The target is a DUF7344 domain-containing protein from Haladaptatus.

Target sequence: MLPFEFRDSPDSSNLDSVFETFSDDQRRQLLCHLSESSDGTATVDELRDVLDGDSRRTETRLRHVHLPHLESLSLVEYDERSETVRYRETPLLEELLDCCFEHRTPQA

Starting minibinder sequence: NFPPGASRRVRRMIRLARQMDRYHLERFAAVLESARRNQRRRLARARRRRDRRATRLYQSQVDDVEIVLAEVRRLLAQ

Folding the sequences together gives this model.
Amino acid sequence: MLPFEFRDSPDSSNLDSVFETFSDDQRRQLLCHLSESSDGTATVDELRDVLDGDSRRTETRLRHVHLPHLESLSLVEYDERSETVRYRETPLLEELLDCCFEHRTPQA
Amino acid sequence: NFPPGASRRVRRMIRLARQMDRYHLERFAAVLESARRNQRRRLARARRRRDRRATRLYQSQVDDVEIVLAEVRRLLAQ
């Protein structure tokens, strides 16, 4: 049995994508890091180092789970040659990143 | 309209939550619960390290998420 979904509004589909993204702690952390960077970019090595968890397992999940997920939703752009991730800022994503409160203590 | 002491960030999140239907409120609550769990872990670690700046930051984050989560749960109870 499938529930009826009445999500024809543009805001509803955007919320679905953001909530699916935010269901994972590491995806929230990487987006918060990217949003705080000066040009919205970070390398895979940088992201591995800032995410909580075992470094080897984290890099595997980043490459095979997180980045494909975020790319499929057009929330990031990934350059395989430079292994650089670029964040695609949207107003809704920025508002909801505030609610996740995952920011680390930045130097002022 | 807002809980006492709610920051500007918290007030924005409450306004957004008040516009959500029940389906999205339930998902929002799950995200907030997950964030709270992670923030509590970070707070405990900062306290063990006696890192006063990190402790203040993470305590503030826990406090803020608790306020938003309480409002979301209030809306779900209607």
């Amino acid at each position: 049995m499938l529930p009826f979904e009445f999500r024809d509004s543009p805001d509803s589909s955007n919320l679905d994508s953001v909530f699916e993204t935010f269901s994972d702690d590491q995806r929230r952390q990487l987006l918060c890091h990217l949003s705080e960077s000066s040009d919205g970019t970070a390398t895979v090595d940088e992201l591995r180092d800032v995410l909580d968890g075992d470094s080897r397992r984290t890099e595997t999940r980043l490459r095979h789970v997180h980045l494909p997920h975020l790319e499929s939703l057009s929330l990031v752009e990934y350059d395989e040659r430079s292994e650089t991730v670029r964040y695609r800022e949207t107003p809704l994503l920025e508002e909801l990143l505030d609610c996740c409160f995952e920011h680390r203590t930045p130097q002022a | 309209n807002f809980p006492p002491g709610a920051s500007r960030r918290v007030r924005r999140m409450i306004r957004l939550a008040r516009q959500m239907d029940r389906y999205h409120l339930e998902r929002f609550a799950a995200v907030l619960e997950s964030a709270r769990r992670n923030q509590r872990r970070r707070l405990a670690r900062a306290r063990r390290r006696r890192d006063r700046r990190a402790t203040r930051l993470y305590q503030s984050q826990v406090d803020d998420v608790e306020i938003v989560l309480a409002e979301v749960r209030r809306l779900l109870a209607q």

All structures and binding outcomes here were computed, and none was measured in an experiment.

## Round 1: F28V

Predicted binding after F28V was weaker than for the starting design, which remained the reference. In binder helix 2, F28 had rested against target F19, L96 and C99. The variant could not be placed reliably, but valine was probably too short to cover this hydrophobic patch.

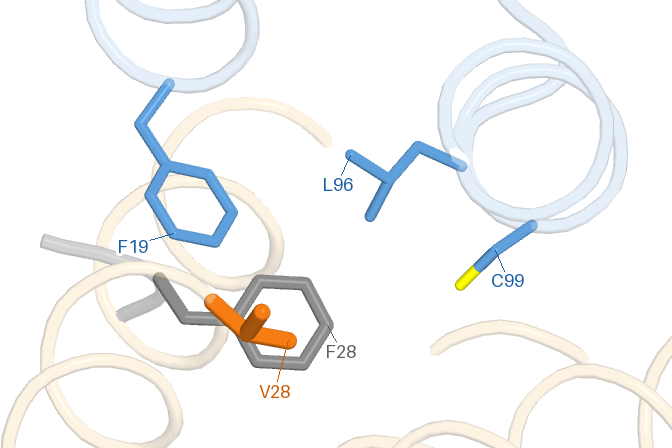
F28V is shown with the old side chain in gray, the new one in orange, and target F19, L96 and C99 in blue. Here and below, any dashes link polar atoms that lie close in one sampled model; the text counts only contacts that most of the models share.

## Round 2: S34Y

The S34Y variant was predicted to bind worse and was dropped. S34, in helix 2, had hydrogen-bonded to target D25 and R28. No dependable binding mode emerged with tyrosine, whose ring may have been too bulky for this polar site.

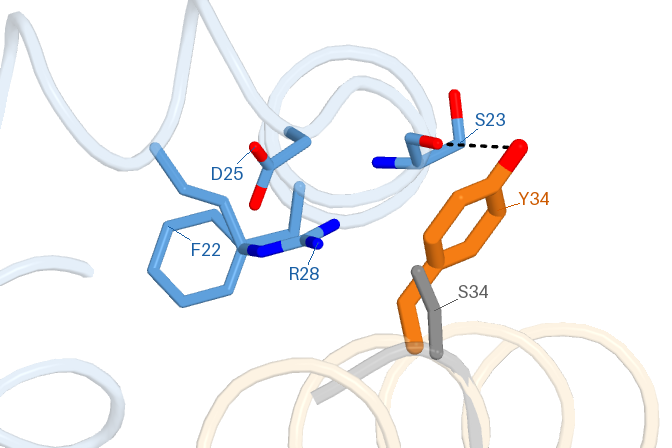
S34Y is shown with target F22, S23, D25 and R28.

## Round 3: A35W/R42E

Bearing A35W/R42E, the binder was expected to bind less strongly. In helix 2, A35 had touched target C100, while R42 had formed a salt bridge with target D52 and a hydrogen bond to the E102 backbone. Added bulk or reversed charge could have been responsible, but the variant's placement was uncertain.

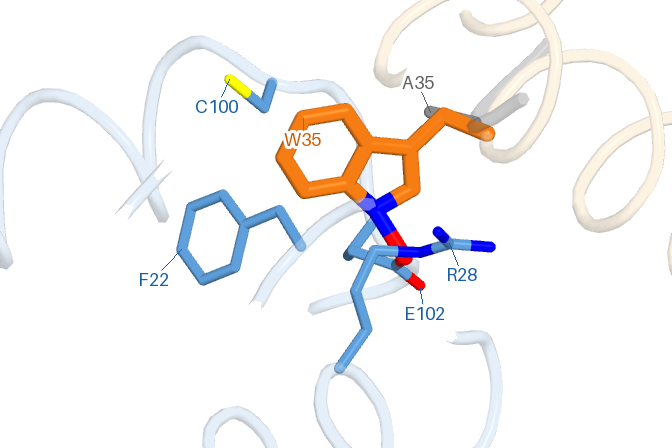
A35W is shown with target F22, R28, C100 and E102.

## Round 4: L16R/V31Q

Computed binding after L16R/V31Q was far weaker. L16 in helix 1 had contacted target L96, and V31 in helix 2 had contacted target F22. Both mutations brought polar groups to hydrophobic contacts, a plausible reason why no convincing complex emerged.

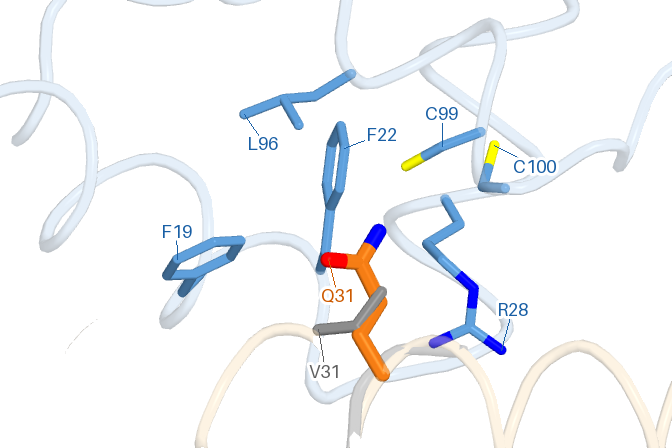
V31Q is overlaid on the earlier design's pose, with target F19, F22, L96 and C99.

## Round 5: F28Y/Q61N

The F28Y/Q61N variant bound worse in the prediction and was discarded. It added a hydroxyl to the ring facing target F19 and shortened Q61 in helix 3, which had met target F101 and hydrogen-bonded to the H103 backbone. The resulting structure was unreliable, and the two effects could not be separated.

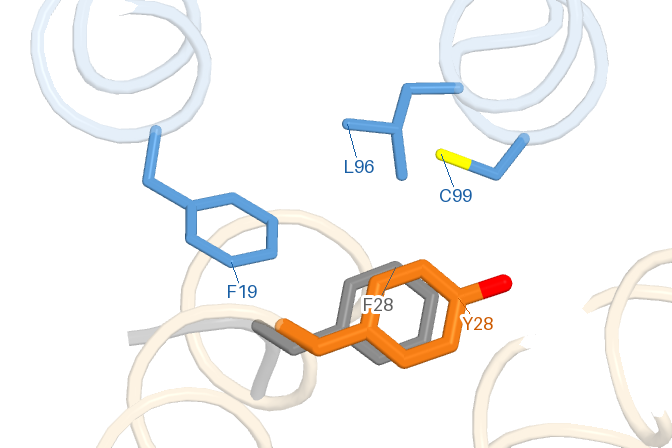
F28Y is shown with target F19, L96 and C99.

## Round 6: M20L/Y23H

With M20L/Y23H, the binder was predicted to bind more strongly and became the reference. Leucine at loop position 20 preserved methionine's contact with target F19. In helix 2, Y23 had only grazed target D16, whereas histidine hydrogen-bonded to it. The binder's S34 backbone also gained a hydrogen bond to target R28. These polar contacts may explain the gain, although neither mutation was tested alone.

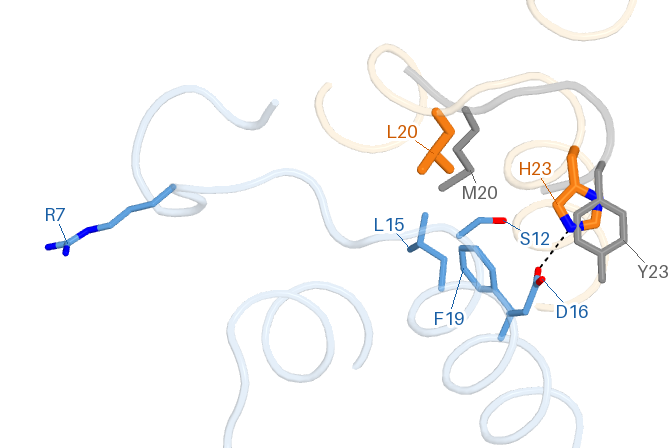
M20L/Y23H is shown with target R7, S12, L15, D16 and F19.

## Round 7: R27G/F28V

Modelled binding after R27G/F28V was far weaker, with no trustworthy placement. R27, in helix 2, had formed salt bridges with target D16 and E20 and lain against F19. Glycine offers no such side chain and tends to destabilize helices, which probably compounded the loss of the neighboring F28 ring.

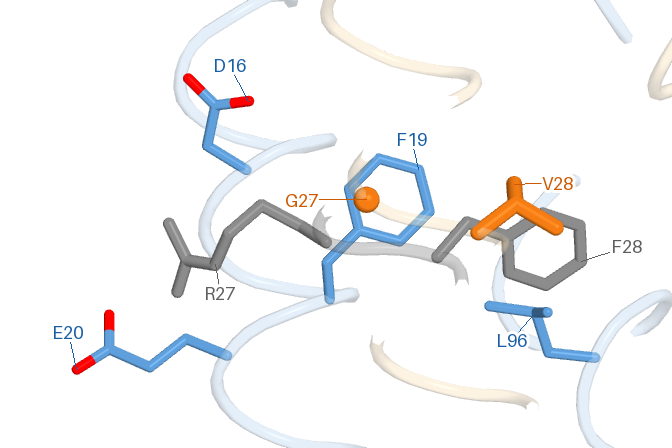
R27G/F28V is shown with target D16, F19, E20 and L96.

## Round 8: H23N/H24S

The H23N/H24S variant was predicted to bind far worse and was dropped. Both histidines had hydrogen-bonded to target D16, and H24 had also bonded to target S12 while nestling against L15 and F19. No reliable complex was found, suggesting that smaller polar residues could not supply the same reach and packing.

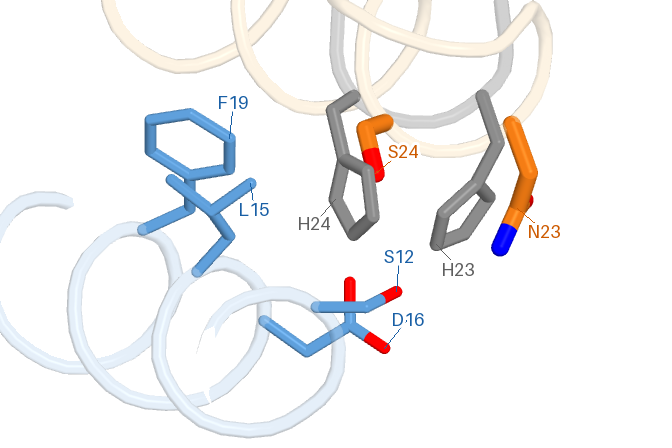
H23N/H24S is shown with target S12, L15, D16 and F19.

## Round 9: F28Y

Bearing F28Y alone, the binder had about the same predicted affinity, and the reference stood. Tyrosine kept the ring's contacts with target F19 and L96, although binder R9 and H24 lost some packing. This tolerance pointed toward Q61N as the liability in round 5, though the background had since changed.

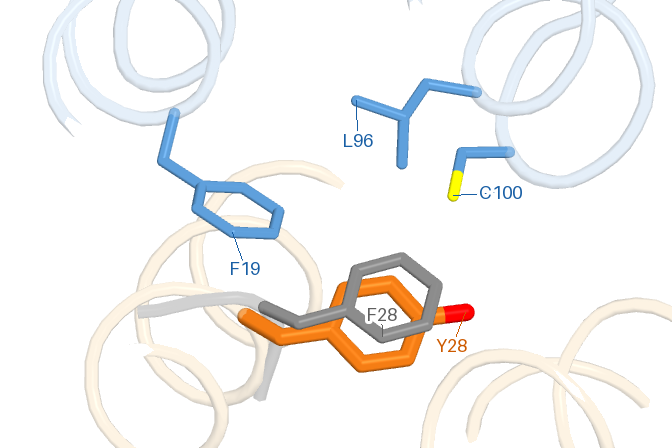
F28Y is shown with target F19, L96 and C100.

## Round 10: R9M/Y58D/D64M

Predicted binding after R9M/Y58D/D64M was weaker. In helix 1, M9 touched target D98 and C99 but lacked arginine's salt bridge and hydrogen bond to D98. In helix 3, position 58 lost a faint contact with target R104, and position 64 left target F101. The binder also shifted, and its R42 lost the bond to the target E102 backbone, so no single cause could be assigned.

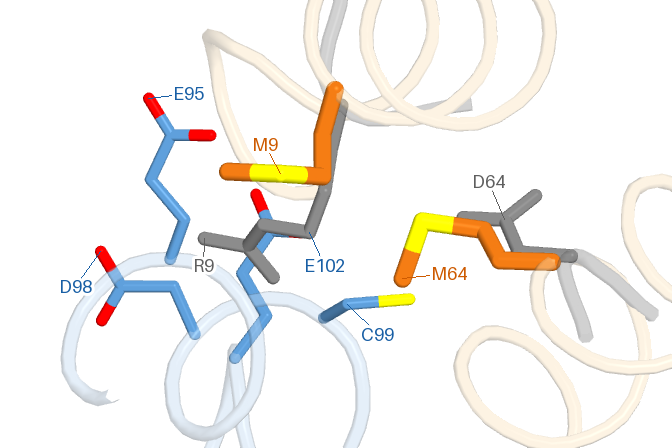
R9M and D64M are shown with target E95, D98, C99 and E102, with the old binder overlaid on the new pose.

## Round 11: V31A/R42V

The V31A/R42V variant was computed to bind worse and was set aside. A31 still reached target F22 but no longer F19. V42 merely brushed target H103, losing arginine's hydrogen bond to the E102 backbone. Shortening these side chains apparently cost more than was gained by removing a positive charge near target R104.

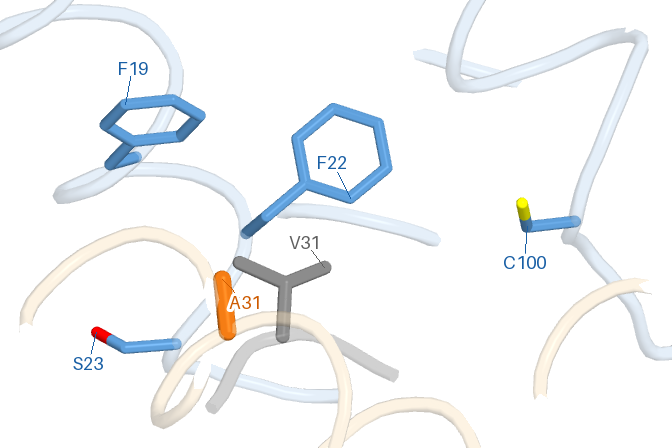
V31A is shown with target F19, F22, S23 and C100.

## Round 12: Q19Y/R27Y

Carrying Q19Y/R27Y, the binder was expected to bind far less strongly. In helix 1, Q19 had touched target L2, and tyrosine extended this contact to M1 and P3. Y27 still lay against target F19 but lost the salt bridges to D16 and E20. Together with round 7, this suggested that position 27 needed its positive charge.

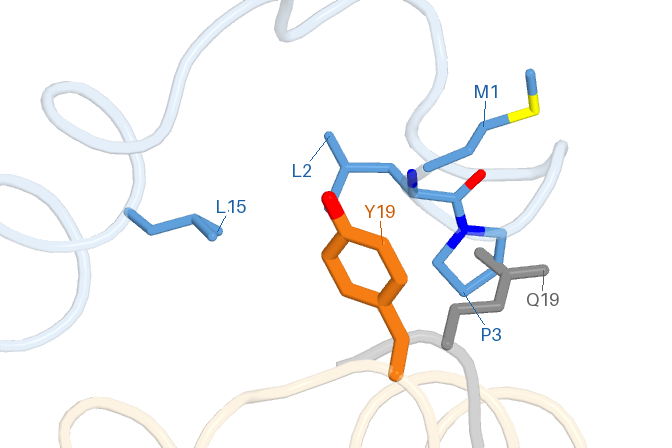
Q19Y is shown with target M1, L2, P3 and L15.

## Round 13: Q19A

Predicted binding after Q19A was about the same, leaving the reference in place. Alanine retained contact with target L2 and added P3. Elsewhere, binder R41 gained a salt bridge to target D52, while binder H24 lost contacts with target S12. The glutamine side chain appeared dispensable.

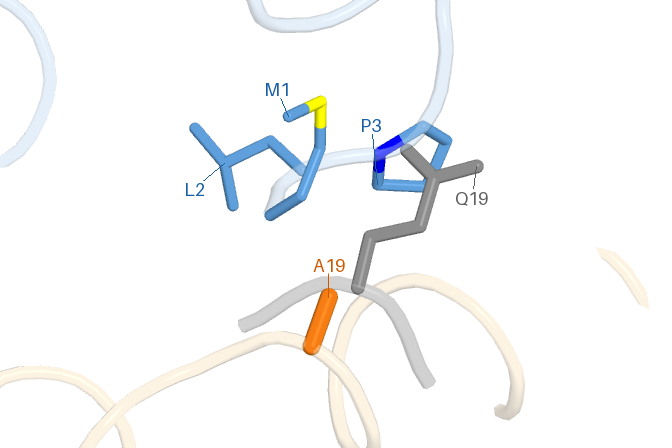
Q19A is shown with target M1, L2 and P3.

## Round 14: L16W/A35M

The L16W/A35M variant was predicted to bind better and was kept as the reference. L16 had only skimmed target L2 and L96, whereas tryptophan spread across L2, L15, F19, L92 and L96. M35 turned alanine's marginal contacts with target R28 and E102 into close packing. Fuller surface coverage probably helped, but either mutation could have supplied the gain.

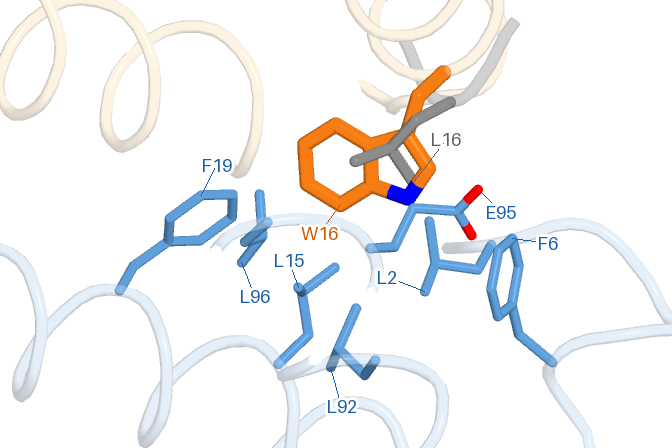
L16W is shown with target L2, L15, F19, L92 and L96.

## Round 15: Y58F

With Y58F, the binder's computed affinity was essentially unchanged, and the mutation was not retained. Tyrosine had scarcely reached target R104, and phenylalanine made no lasting contact, consistent with a peripheral position whose hydroxyl mattered little.

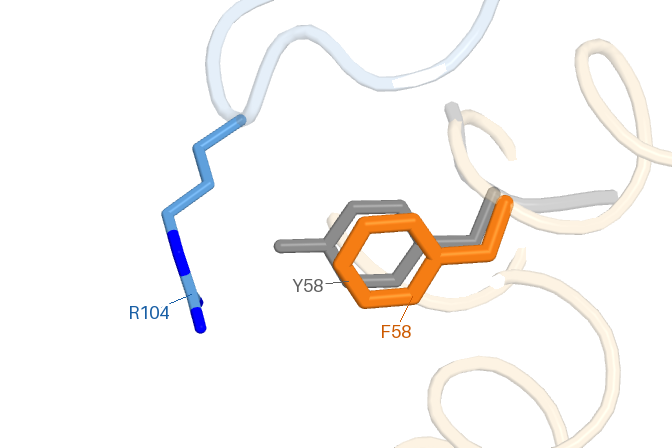
Y58F is shown with target R104.

## Round 16: V68A

Predicted binding after V68A was stronger, making this variant the reference. V68, in helix 3, had leaned on target F101, while alanine had no persistent target contact. That local loss did not explain the gain. A small readjustment may have done so, since binder R12, L20 and S34 gained packing against target C99, F19 and S23, respectively, although other contacts lapsed.

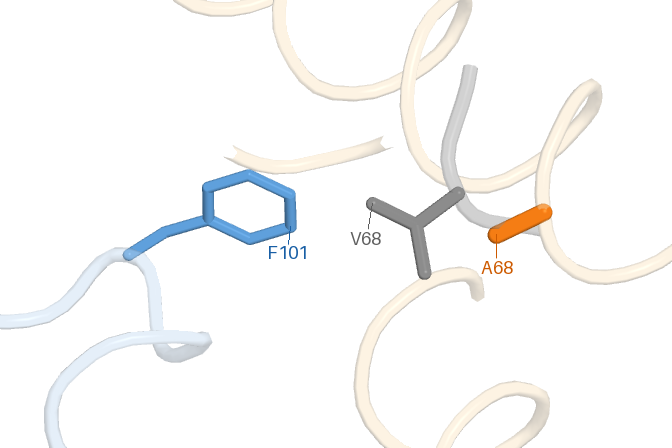
V68A is shown with target F101.

## Round 17: W16L/Q19A/Q39E

The W16L/Q19A/Q39E variant bound better in the prediction and became the reference. Leucine exchanged tryptophan's broad hydrophobic footprint for contact with target C99, A19 stayed against target P3, and position 39 in helix 2 lost its contact with target F101. Meanwhile, binder R42 gained a salt bridge to target D25, binder M35 reached target C100, and the binder's R9 backbone hydrogen-bonded to target E102. These gains may have outweighed the lost packing, and tryptophan was evidently unnecessary in this background.

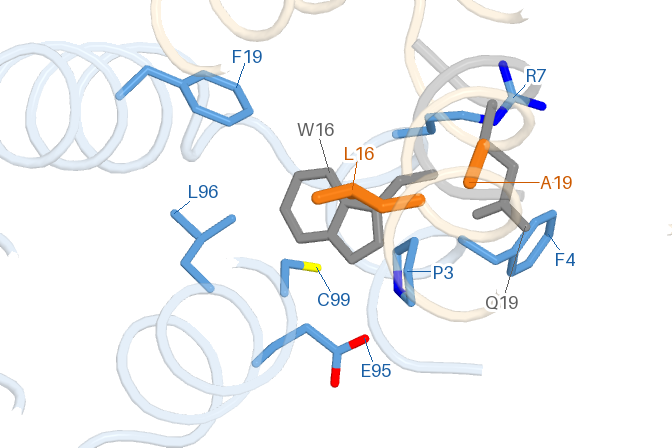
W16L and Q19A are shown with target P3, F4, F19, L96 and C99.

## Round 18: A19Q

Bearing A19Q, the binder was predicted to bind with about the same strength, so alanine stayed. Glutamine traded packing against target P3 for a glancing contact with L2. This agreed with round 13 and suggested that the preceding gain had come from W16L, Q39E or both.

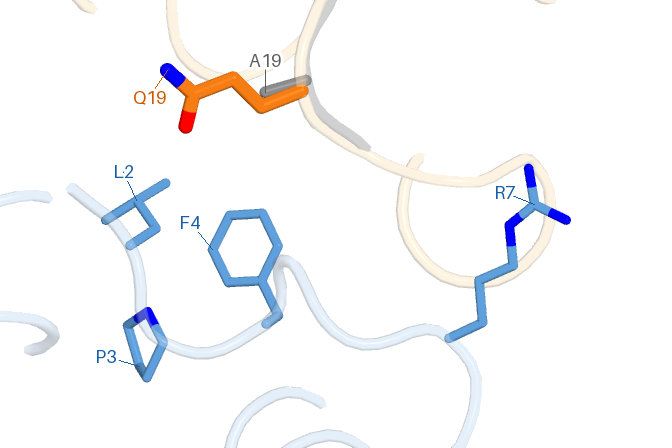
A19Q is shown with target L2, P3, F4 and R7.

## The final design

The best design came from round 17. It carried Q19A/M20L/Y23H/A35M/Q39E/V68A, had a confidently modelled interface, and was predicted to bind far better than the starting design.

Final sequence: NFPPGASRRVRRMIRLARALDRHHLERFAAVLESMRRNERRRLARARRRRDRRATRLYQSQVDDVEIALAEVRRLLAQ

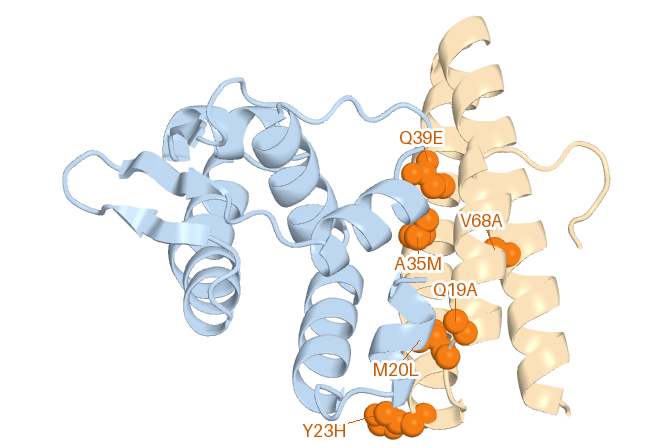
The final complex is shown with the target in pale blue, the binder in pale orange, and side chains that differ from the start as orange spheres.

The predictions favored an interface carried by binder helix 2, with hydrophobic packing around target F19 and F22 bordered by polar contacts. The packing came from an aromatic ring at binder position 28, valine at 31 and leucine at loop position 20. Histidines at 23 and 24 and arginine at 27 complemented the acidic target residues D16 and E20.

Farther along the binder, the favored residues were a small hydrogen-bonding serine at 34, methionine at 35 against target R28 and C100, and arginine at 42 pairing with target D25 and D52. From helix 1, R9, R12, M13 and L16 engaged the target around D98 and C99. Binder position 19 accepted alanine or glutamine, and alanine was preferred to valine at 68.

The clearest changes to avoid were replacing the ring at 28 with valine and placing a bulky ring at 34. Less directly, predictions for combined mutations argued against polar residues at 16 and 31, smaller replacements for the histidines, and removal of the arginines at 9, 27 and 42.